The target was the small ribosomal subunit protein bS6 from the Patescibacteria group, or possibly one domain of it. The binding site lay across its β-strands, where a hydrophobic patch was bordered by mostly basic side chains.

Target sequence: MRKYRLILVLKSDIKKEEKQKLLDDVKKWAGKISEEKVEEIGEKKFAYTIKHEKKGDYVMIRFSSERVEGDLEKRILMQNSVLRHLLIRD

Starting design, a helical minibinder of 74 residues: EEYLAFEFQEALEIIVAMGDDDESDLEEAVEMAGALINMYEEEYGDDEEVEEALELAKSQKEEFKERLEALKKR

The predicted pose of the binder on its target:
Amino acid sequence: MRKYRLILVLKSDIKKEEKQKLLDDVKKWAGKISEEKVEEIGEKKFAYTIKHEKKGDYVMIRFSSERVEGDLEKRILMQNSVLRHLLIRD
Amino acid sequence: EEYLAFEFQEALEIIVAMGDDDESDLEEAVEMAGALINMYEEEYGDDEEVEEALELAKSQKEEFKERLEALKKR
Repeated sequence: MRKYRLILVLKSDIKKEEKQKLLDDVKKWAGKISEEKVEEIGEKKFAYTIKHEKKGDYVMIRFSSERVEGDLEKRILMQNSVLRHLLIRD
Repeated sequence: EEYLAFEFQEALEIIVAMGDDDESDLEEAVEMAGALINMYEEEYGDDEEVEEALELAKSQKEEFKERLEALKKR
């Protein structure tokens, strides 16, 4: 019932296979979702350094869910390839 | 563990880095800034710690909107 935007800021040197697996995992970790769309935004330079990185690969996942799994963000925080994430409820 | 203003400012910086001179990215940044502001106003609107961060976010959203309009005129 609610629409979400999940921004993932990834290390810019992430391997293609690792990135795909991460995106697949994130969709699974979110639980029962629908109408999911992955938007590749691309590399962006940071105003400040994050985890010794000056840039990151931005990916947005739009999806609908009645209730996002409570462990989603914790699981994302455990991923070394993710510099930052932002979950916004529209 | 969680400093409310610090978490809000980090979220805003994610959005700021996204909003370069690409019209599509700027449109997304404006929408995300609006959603972030609404989320924090609903949850923490009376919190003094958040109030200053909210004003900064609203100012940044307006800056993105001005840049977006300028791009559309070119």

All structures and outcomes described here were computed, and none was measured experimentally. Residues belong to the binder unless identified as the target's.

## Variant 1

Glu10Arg reversed a helix 1 charge paired with target Arg84, and Met39Gln replaced a helix 2 residue resting on target Ile88. Under these mutations, predicted affinity held roughly steady, and the starting design remained the current lead. Arg10 faced a like charge and Gln39 only grazed target Arg89, suggesting that neither original contact was essential.

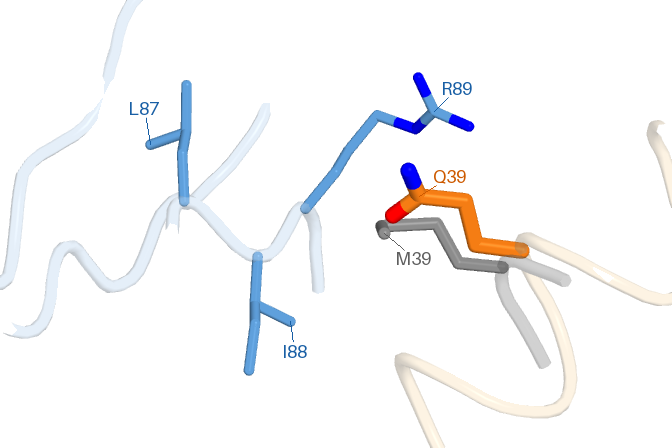
Met39Gln beside target Ile88 and Arg89, with the old side chain gray, the new one orange and target residues blue. Throughout, dashed lines are the polar contacts of just the one model drawn; only those that persist from model to model count as bonds in the text.

## Variant 2

In helix 2, Glu31Leu removed a salt bridge to target Arg5, and Leu36Glu replaced a residue that brushed target Ile88. So edited, the binder was predicted to bind far less strongly, and both mutations were dropped. No reliable pose emerged. Losing a charge pair and bringing a carboxylate near hydrophobic surface were both plausible costs.

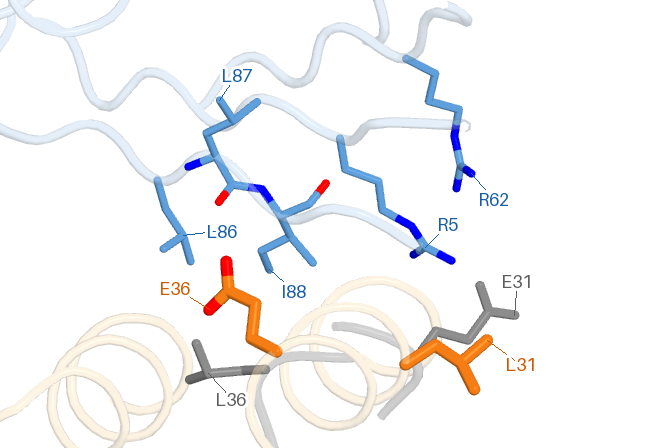
Glu31Leu and Leu36Glu, laid onto the earlier design's pose, near target Arg5, Arg62 and Ile88.

## Variant 3

Met32Ser shortened a helix 2 side chain lying against target Arg5, Ile7 and Ile88, while Gln60Arg changed a helix 3 position without lasting target contact. Within the binder, these changes increased predicted affinity, and both were carried forward. Ser32 hydrogen-bonded to target Arg5, Glu31 gained a salt bridge to target Arg62, and Glu13 left target Tyr48. A small hydroxyl may have suited this basic edge better than methionine, although its effect was not isolated.

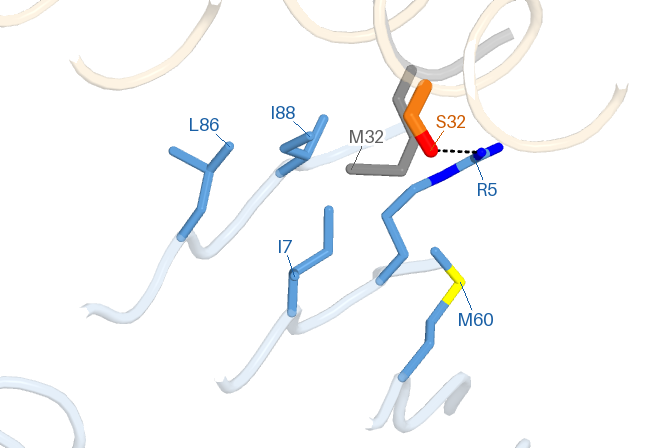
Met32Ser with target Arg5, Ile7 and Ile88.

## Variant 4

Asp25Ser and Glu43Asp altered helix 2 residues salt-bridged to target Lys44 and Arg89, respectively; Glu66Ala lay outside the interface in helix 3. When these were introduced into the current lead, predicted binding improved, and all three were kept. Asp43 preserved its bridge, while target Lys44 now formed a hydrogen bond with Ser25 and a salt bridge with Asp22. This reorganization around the lysine may have contributed.

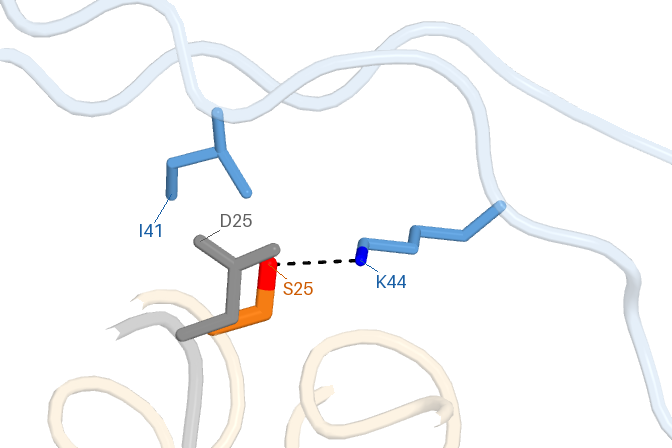
Asp25Ser with target Ile41 and Lys44.

## Variant 5

Glu28Ile replaced a helix 2 glutamate that bridged target Arg5 and Arg62 and touched target Met60, but sat near the like charge of target Glu39. Under this mutation, computed affinity was essentially unchanged, and the current lead stood. Ile28 nestled against target Ile41 and Met60, while Asp22 lost its bridge to target Lys44. Hydrophobic contact and relief of repulsion probably offset the lost charge pairs.

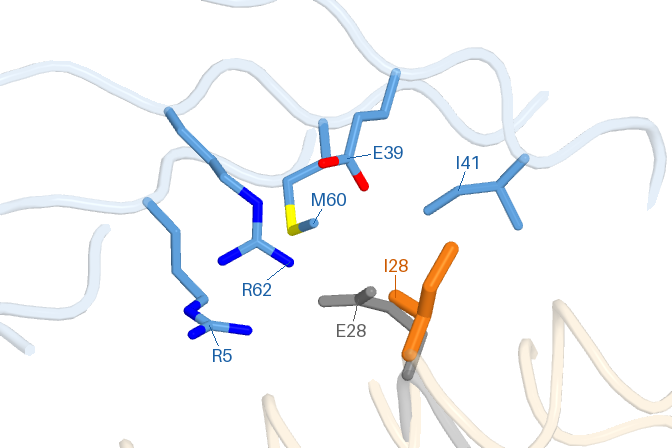
Glu28Ile among target Arg5, Glu39, Ile41, Met60 and Arg62.

## Variant 6

Glu10Gln and Asp43Trp removed the acids paired with target Arg84 and Arg89, respectively. With these mutations, the binder was expected to bind less strongly, and neither was retained. Gln10 still hydrogen-bonded to its partner, whereas Trp43 scarcely reached target Arg89. Since variant 1 had tolerated charge reversal at position 10, position 43 was the likelier source of the loss.

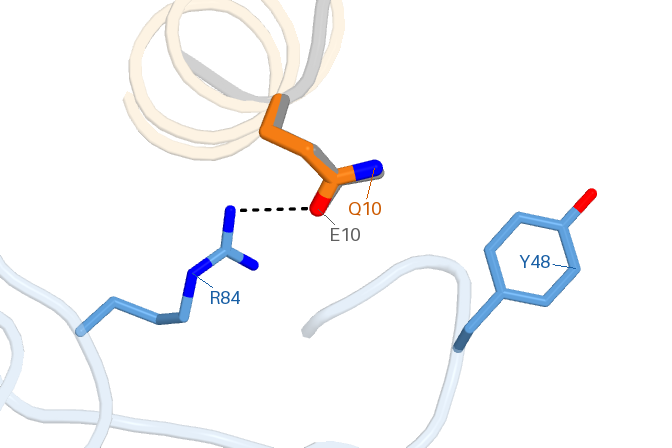
Glu10Gln with target Tyr48 and Arg84.

## Variant 7

Phe6Gln in helix 1 and Glu51Arg in helix 3 changed residues with no persistent target contact. Together they increased modelled affinity, and this variant became the current lead. Neither new residue engaged the target, while Glu10 lost its bridge to target Arg84 and Met18 its contact with target Ile7. The contacts did not explain the gain.

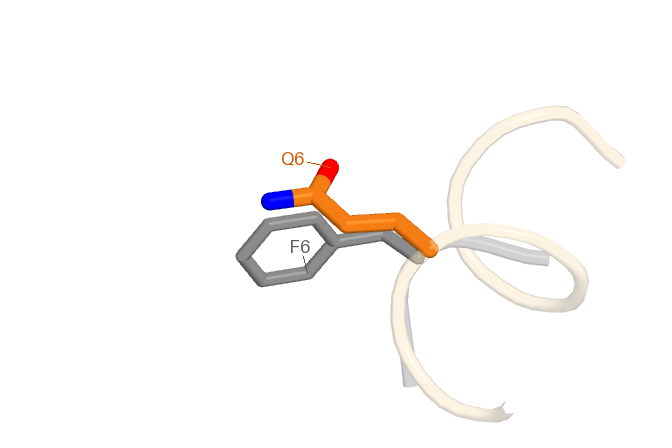
Phe6Gln, with no target residue close enough to be drawn.

## Variant 8

Ile14Asp replaced a helix 1 residue that lay against target Tyr58 and Arg84 and made a backbone hydrogen bond to that tyrosine. Glu31Tyr removed the bridge to target Arg62. When both entered the current lead, predicted binding declined, and they were discarded. Asp14 kept the backbone bond and paired with target Arg84, but no longer packed against the tyrosine. Tyr31 merely skimmed target Arg5, and Asp20 lost its bridge to target Lys44. The new charge pair apparently could not repay these losses.

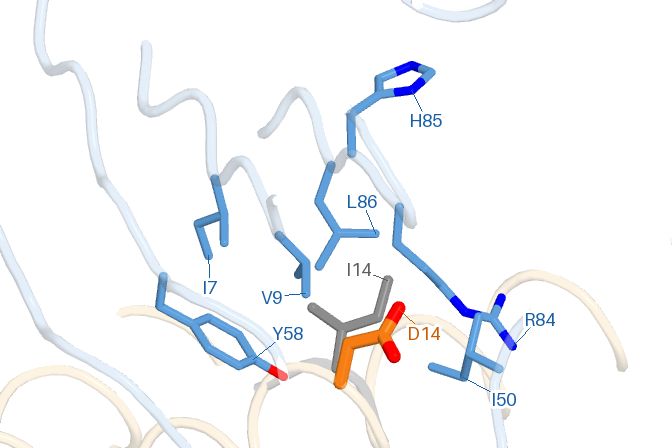
Ile14Asp with target Tyr58, Arg84 and Leu86.

## Variant 9

Ser32Met restored methionine in place of the serine bonded to target Arg5, and Asp43Phe removed a bridge to target Arg89. Under this pair, predicted affinity fell sharply, and the current lead was kept. Met32 regained its former packing, but Phe43 hardly met the arginine. Hydrogen bonds from Ile14 to target Tyr58 and from Ser25 to target Lys44 disappeared, as did the Glu31 bridge to target Arg62. In line with variants 3 and 6, both positions seemed to prefer polar residues to bulky hydrophobic ones.

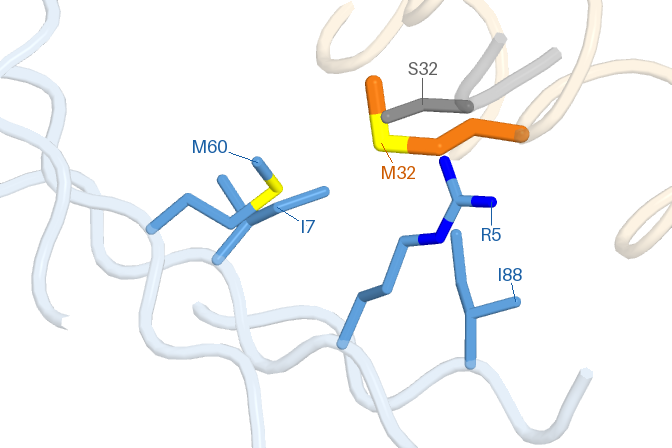
Ser32Met with target Arg5, Ile7, Met60 and Ile88.

## Variant 10

Ile14Met changed the residue against target Tyr58 and Arg84, Asp20Phe removed a loop salt bridge to target Lys44, and Ser32Asn enlarged a hydrogen-bond partner of target Arg5. Thus mutated, the binder was predicted to bind much less strongly and was set aside. Met14 kept its backbone bond but shifted onto target Ile7, Val9, His85 and Leu86, while Phe20 rested on target Ala47. Asn32 preserved the hydrogen bond, but Glu28 lost its bridge to target Arg62. The lost loop anchor and altered packing could both have mattered.

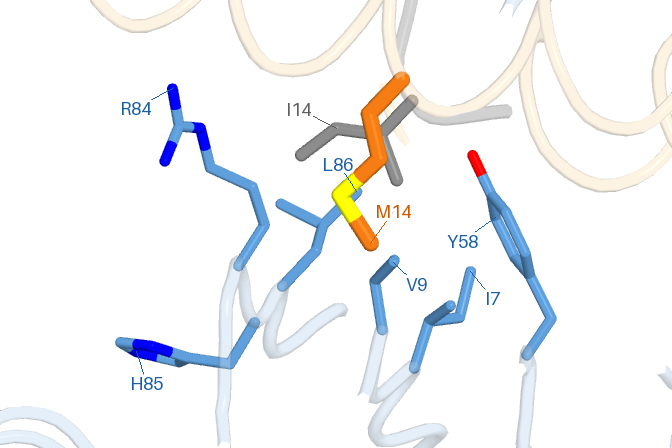
Ile14Met among target Ile7, Val9, Tyr58, Arg84, His85 and Leu86.

## Variant 11

Asp20Gln alone replaced the loop aspartate that touched and salt-bridged target Lys44. Within the binder, this change increased predicted affinity and was adopted. Gln20 formed a backbone hydrogen bond to target Lys44 and also bonded to the backbone of target Lys45, while Met18 regained target Ile7. The longer, neutral amide, which can donate hydrogen bonds, probably suited this strand better than another charge near the lysine.

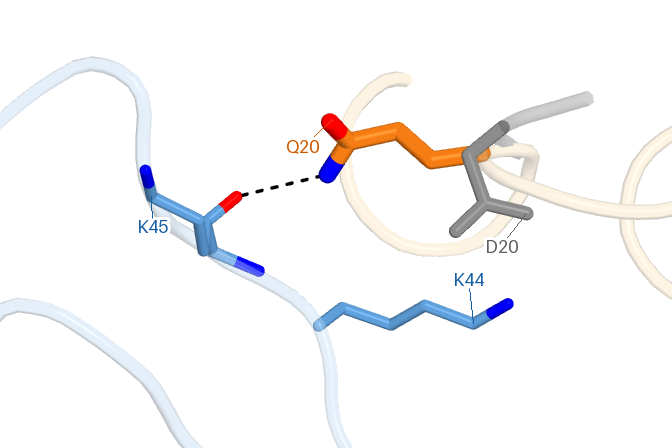
Asp20Gln with target Lys44 and Lys45.

## Variant 12

Gln20Leu replaced the loop residue bonded to target Lys44 and Lys45, and Glu31Ala truncated a salt-bridge partner of target Arg62. When these were introduced, computed binding declined, and the current lead stayed. Leu20 made no stable contact, and Ala31 only brushed target Arg5. New contacts from Asp21 to target Lys44 and from Ile14 to target Leu86 apparently did not make up for the lost polar interactions.

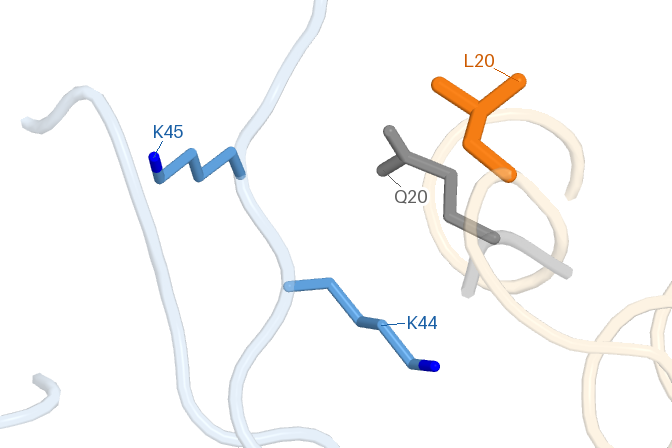
Gln20Leu with target Lys44 and Lys45.

## Variant 13

Ile14Met and Met18Phe altered the hydrophobic face of helix 1, where Ile14 met target Tyr58 and Arg84 and Met18 covered target Ile7, Ile41, Tyr58 and Met60. Gln20Ile replaced the link to target Lys44 and Lys45. Under these mutations, predicted affinity dropped steeply, and none was kept. Phe18 retained the same neighbors, but Met14 lost its packing and backbone bond with target Tyr58, and Ile20 disengaged. Positions 14 and 20 were plausible causes, as in variant 10, though a cost from the larger Phe18 could not be excluded.

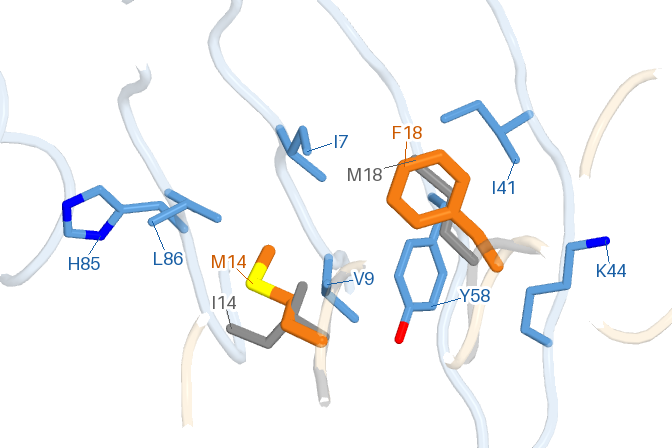
Ile14Met and Met18Phe with target Ile7, Val9, Ile41, Tyr58 and Leu86.

## Variant 14

Ala11Gly removed a helix 1 methyl group resting on target Leu86, Met39Glu replaced a residue against target Ile88 and Arg89, and Ser59Gln lay off the interface in helix 3. The resulting binder was expected to bind about as strongly and did not replace the current lead. Gly11 kept little contact with target Leu86, which Ile14 now reached. Glu39 lay along target Arg89 and hydrogen-bonded to its backbone, so small gains and losses may have cancelled.

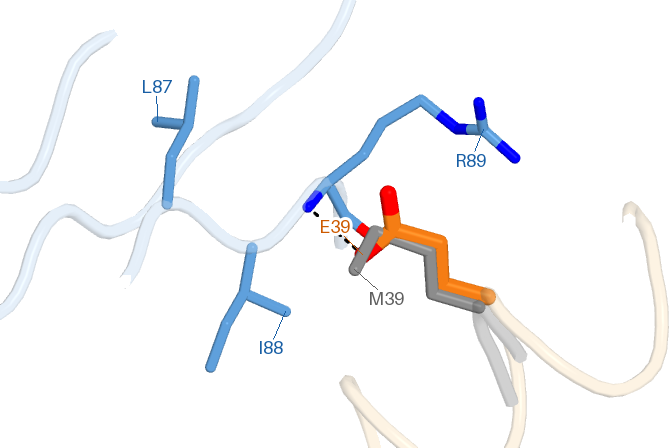
Met39Glu with target Leu87, Ile88 and Arg89.

## Variant 15

Ile15Leu in helix 1 and Leu36Met in helix 2 reshaped side chains touching target Leu86 and Ile88, respectively. These changes decreased modelled affinity and were not carried forward. Both contacts persisted, and Met36 also reached target Leu86, so the contacts offered no clear explanation. Side-chain shape may have mattered beyond hydrophobicity.

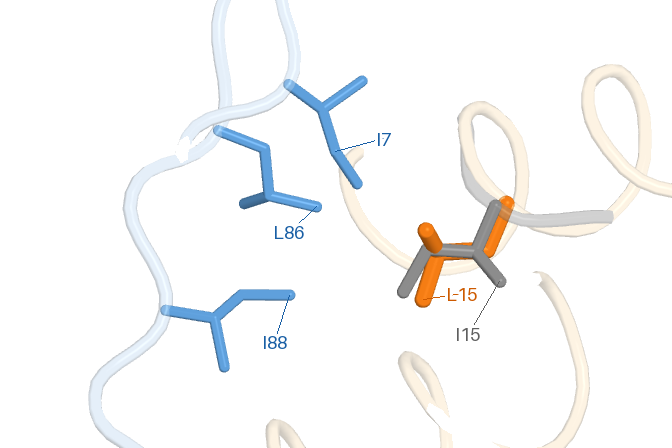
Ile15Leu with target Ile7, Leu86 and Ile88.

## Variant 16

Gln20Asp reverted the residue bonded to target Lys44 and Lys45, and Met39Tyr replaced the methionine against target Ile88 and Arg89. When both were placed in the current lead, predicted binding declined greatly, and they were rejected. Asp20 traded the backbone hydrogen bonds for its old salt bridge, and Tyr39 found no steady partner. Met18 and Leu36 lost their packing with target Ile7 and Ile88, respectively, and Glu28 its bridge to target Arg5. Variant 11 implicated the reversion, and the bulky tyrosine may have added to the loss.

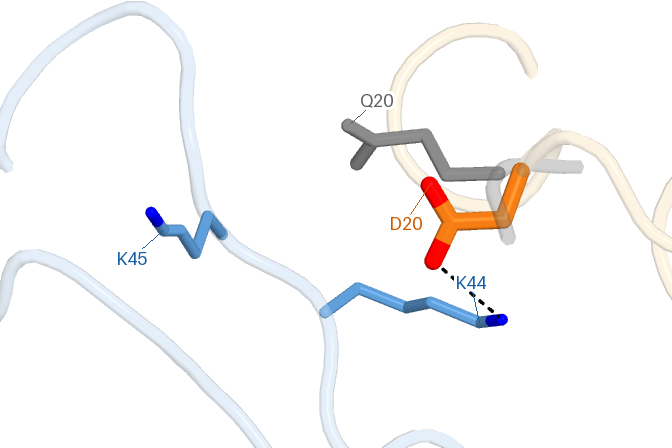
Gln20Asp with target Lys44 and Lys45.

## Final design and target preferences

Variant 11 was the best design overall, with a confidently modelled interface and far better predicted binding than the starting design. It carried Phe6Gln, Asp20Gln, Asp25Ser, Met32Ser, Glu43Asp, Glu51Arg, Gln60Arg and Glu66Ala.

Final sequence: EEYLAQEFQEALEIIVAMGQDDESSLEEAVESAGALINMYEEDYGDDEEVREALELAKSRKEEFKARLEALKKR

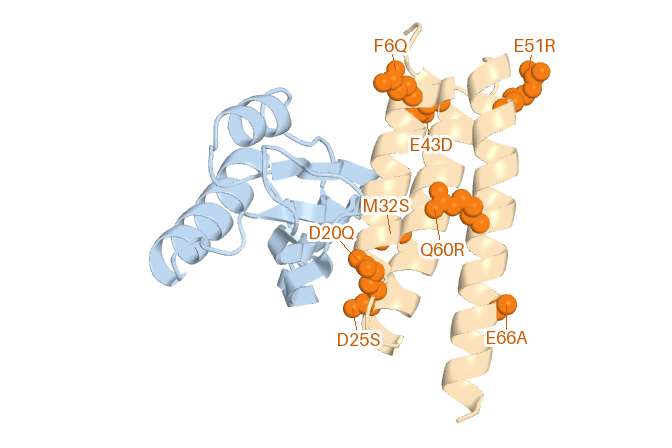
The whole final complex, with the target pale blue, the binder pale orange and side chains that differ from the start as orange spheres.

The predictions favored a hydrophobic center of Ile14, Ile15, Met18 and Leu36 over target Ile7, Ile41, Tyr58, Met60, Leu86 and Ile88. Around it, they favored acids facing the target's basic residues: Asp22 at target Lys44, Glu31 at target Arg62, and Glu42 and Asp43 at target Arg89. Neutral hydrogen-bonding residues completed the rim, most clearly Gln20 beside target Lys44 and Lys45, with Ser25 and Ser32 supported only in combination with other mutations.

Positions 10, 11, 28 and 39 were more permissive, although the variant containing Tyr39 fared poorly. On evidence from combined mutations, the predictions disfavored hydrophobic residues at position 20, aromatics at 43, loss of the acid at 31, enlargement of Ser32, and aspartate or methionine at 14. Even conservative exchanges in the hydrophobic center lowered predicted affinity.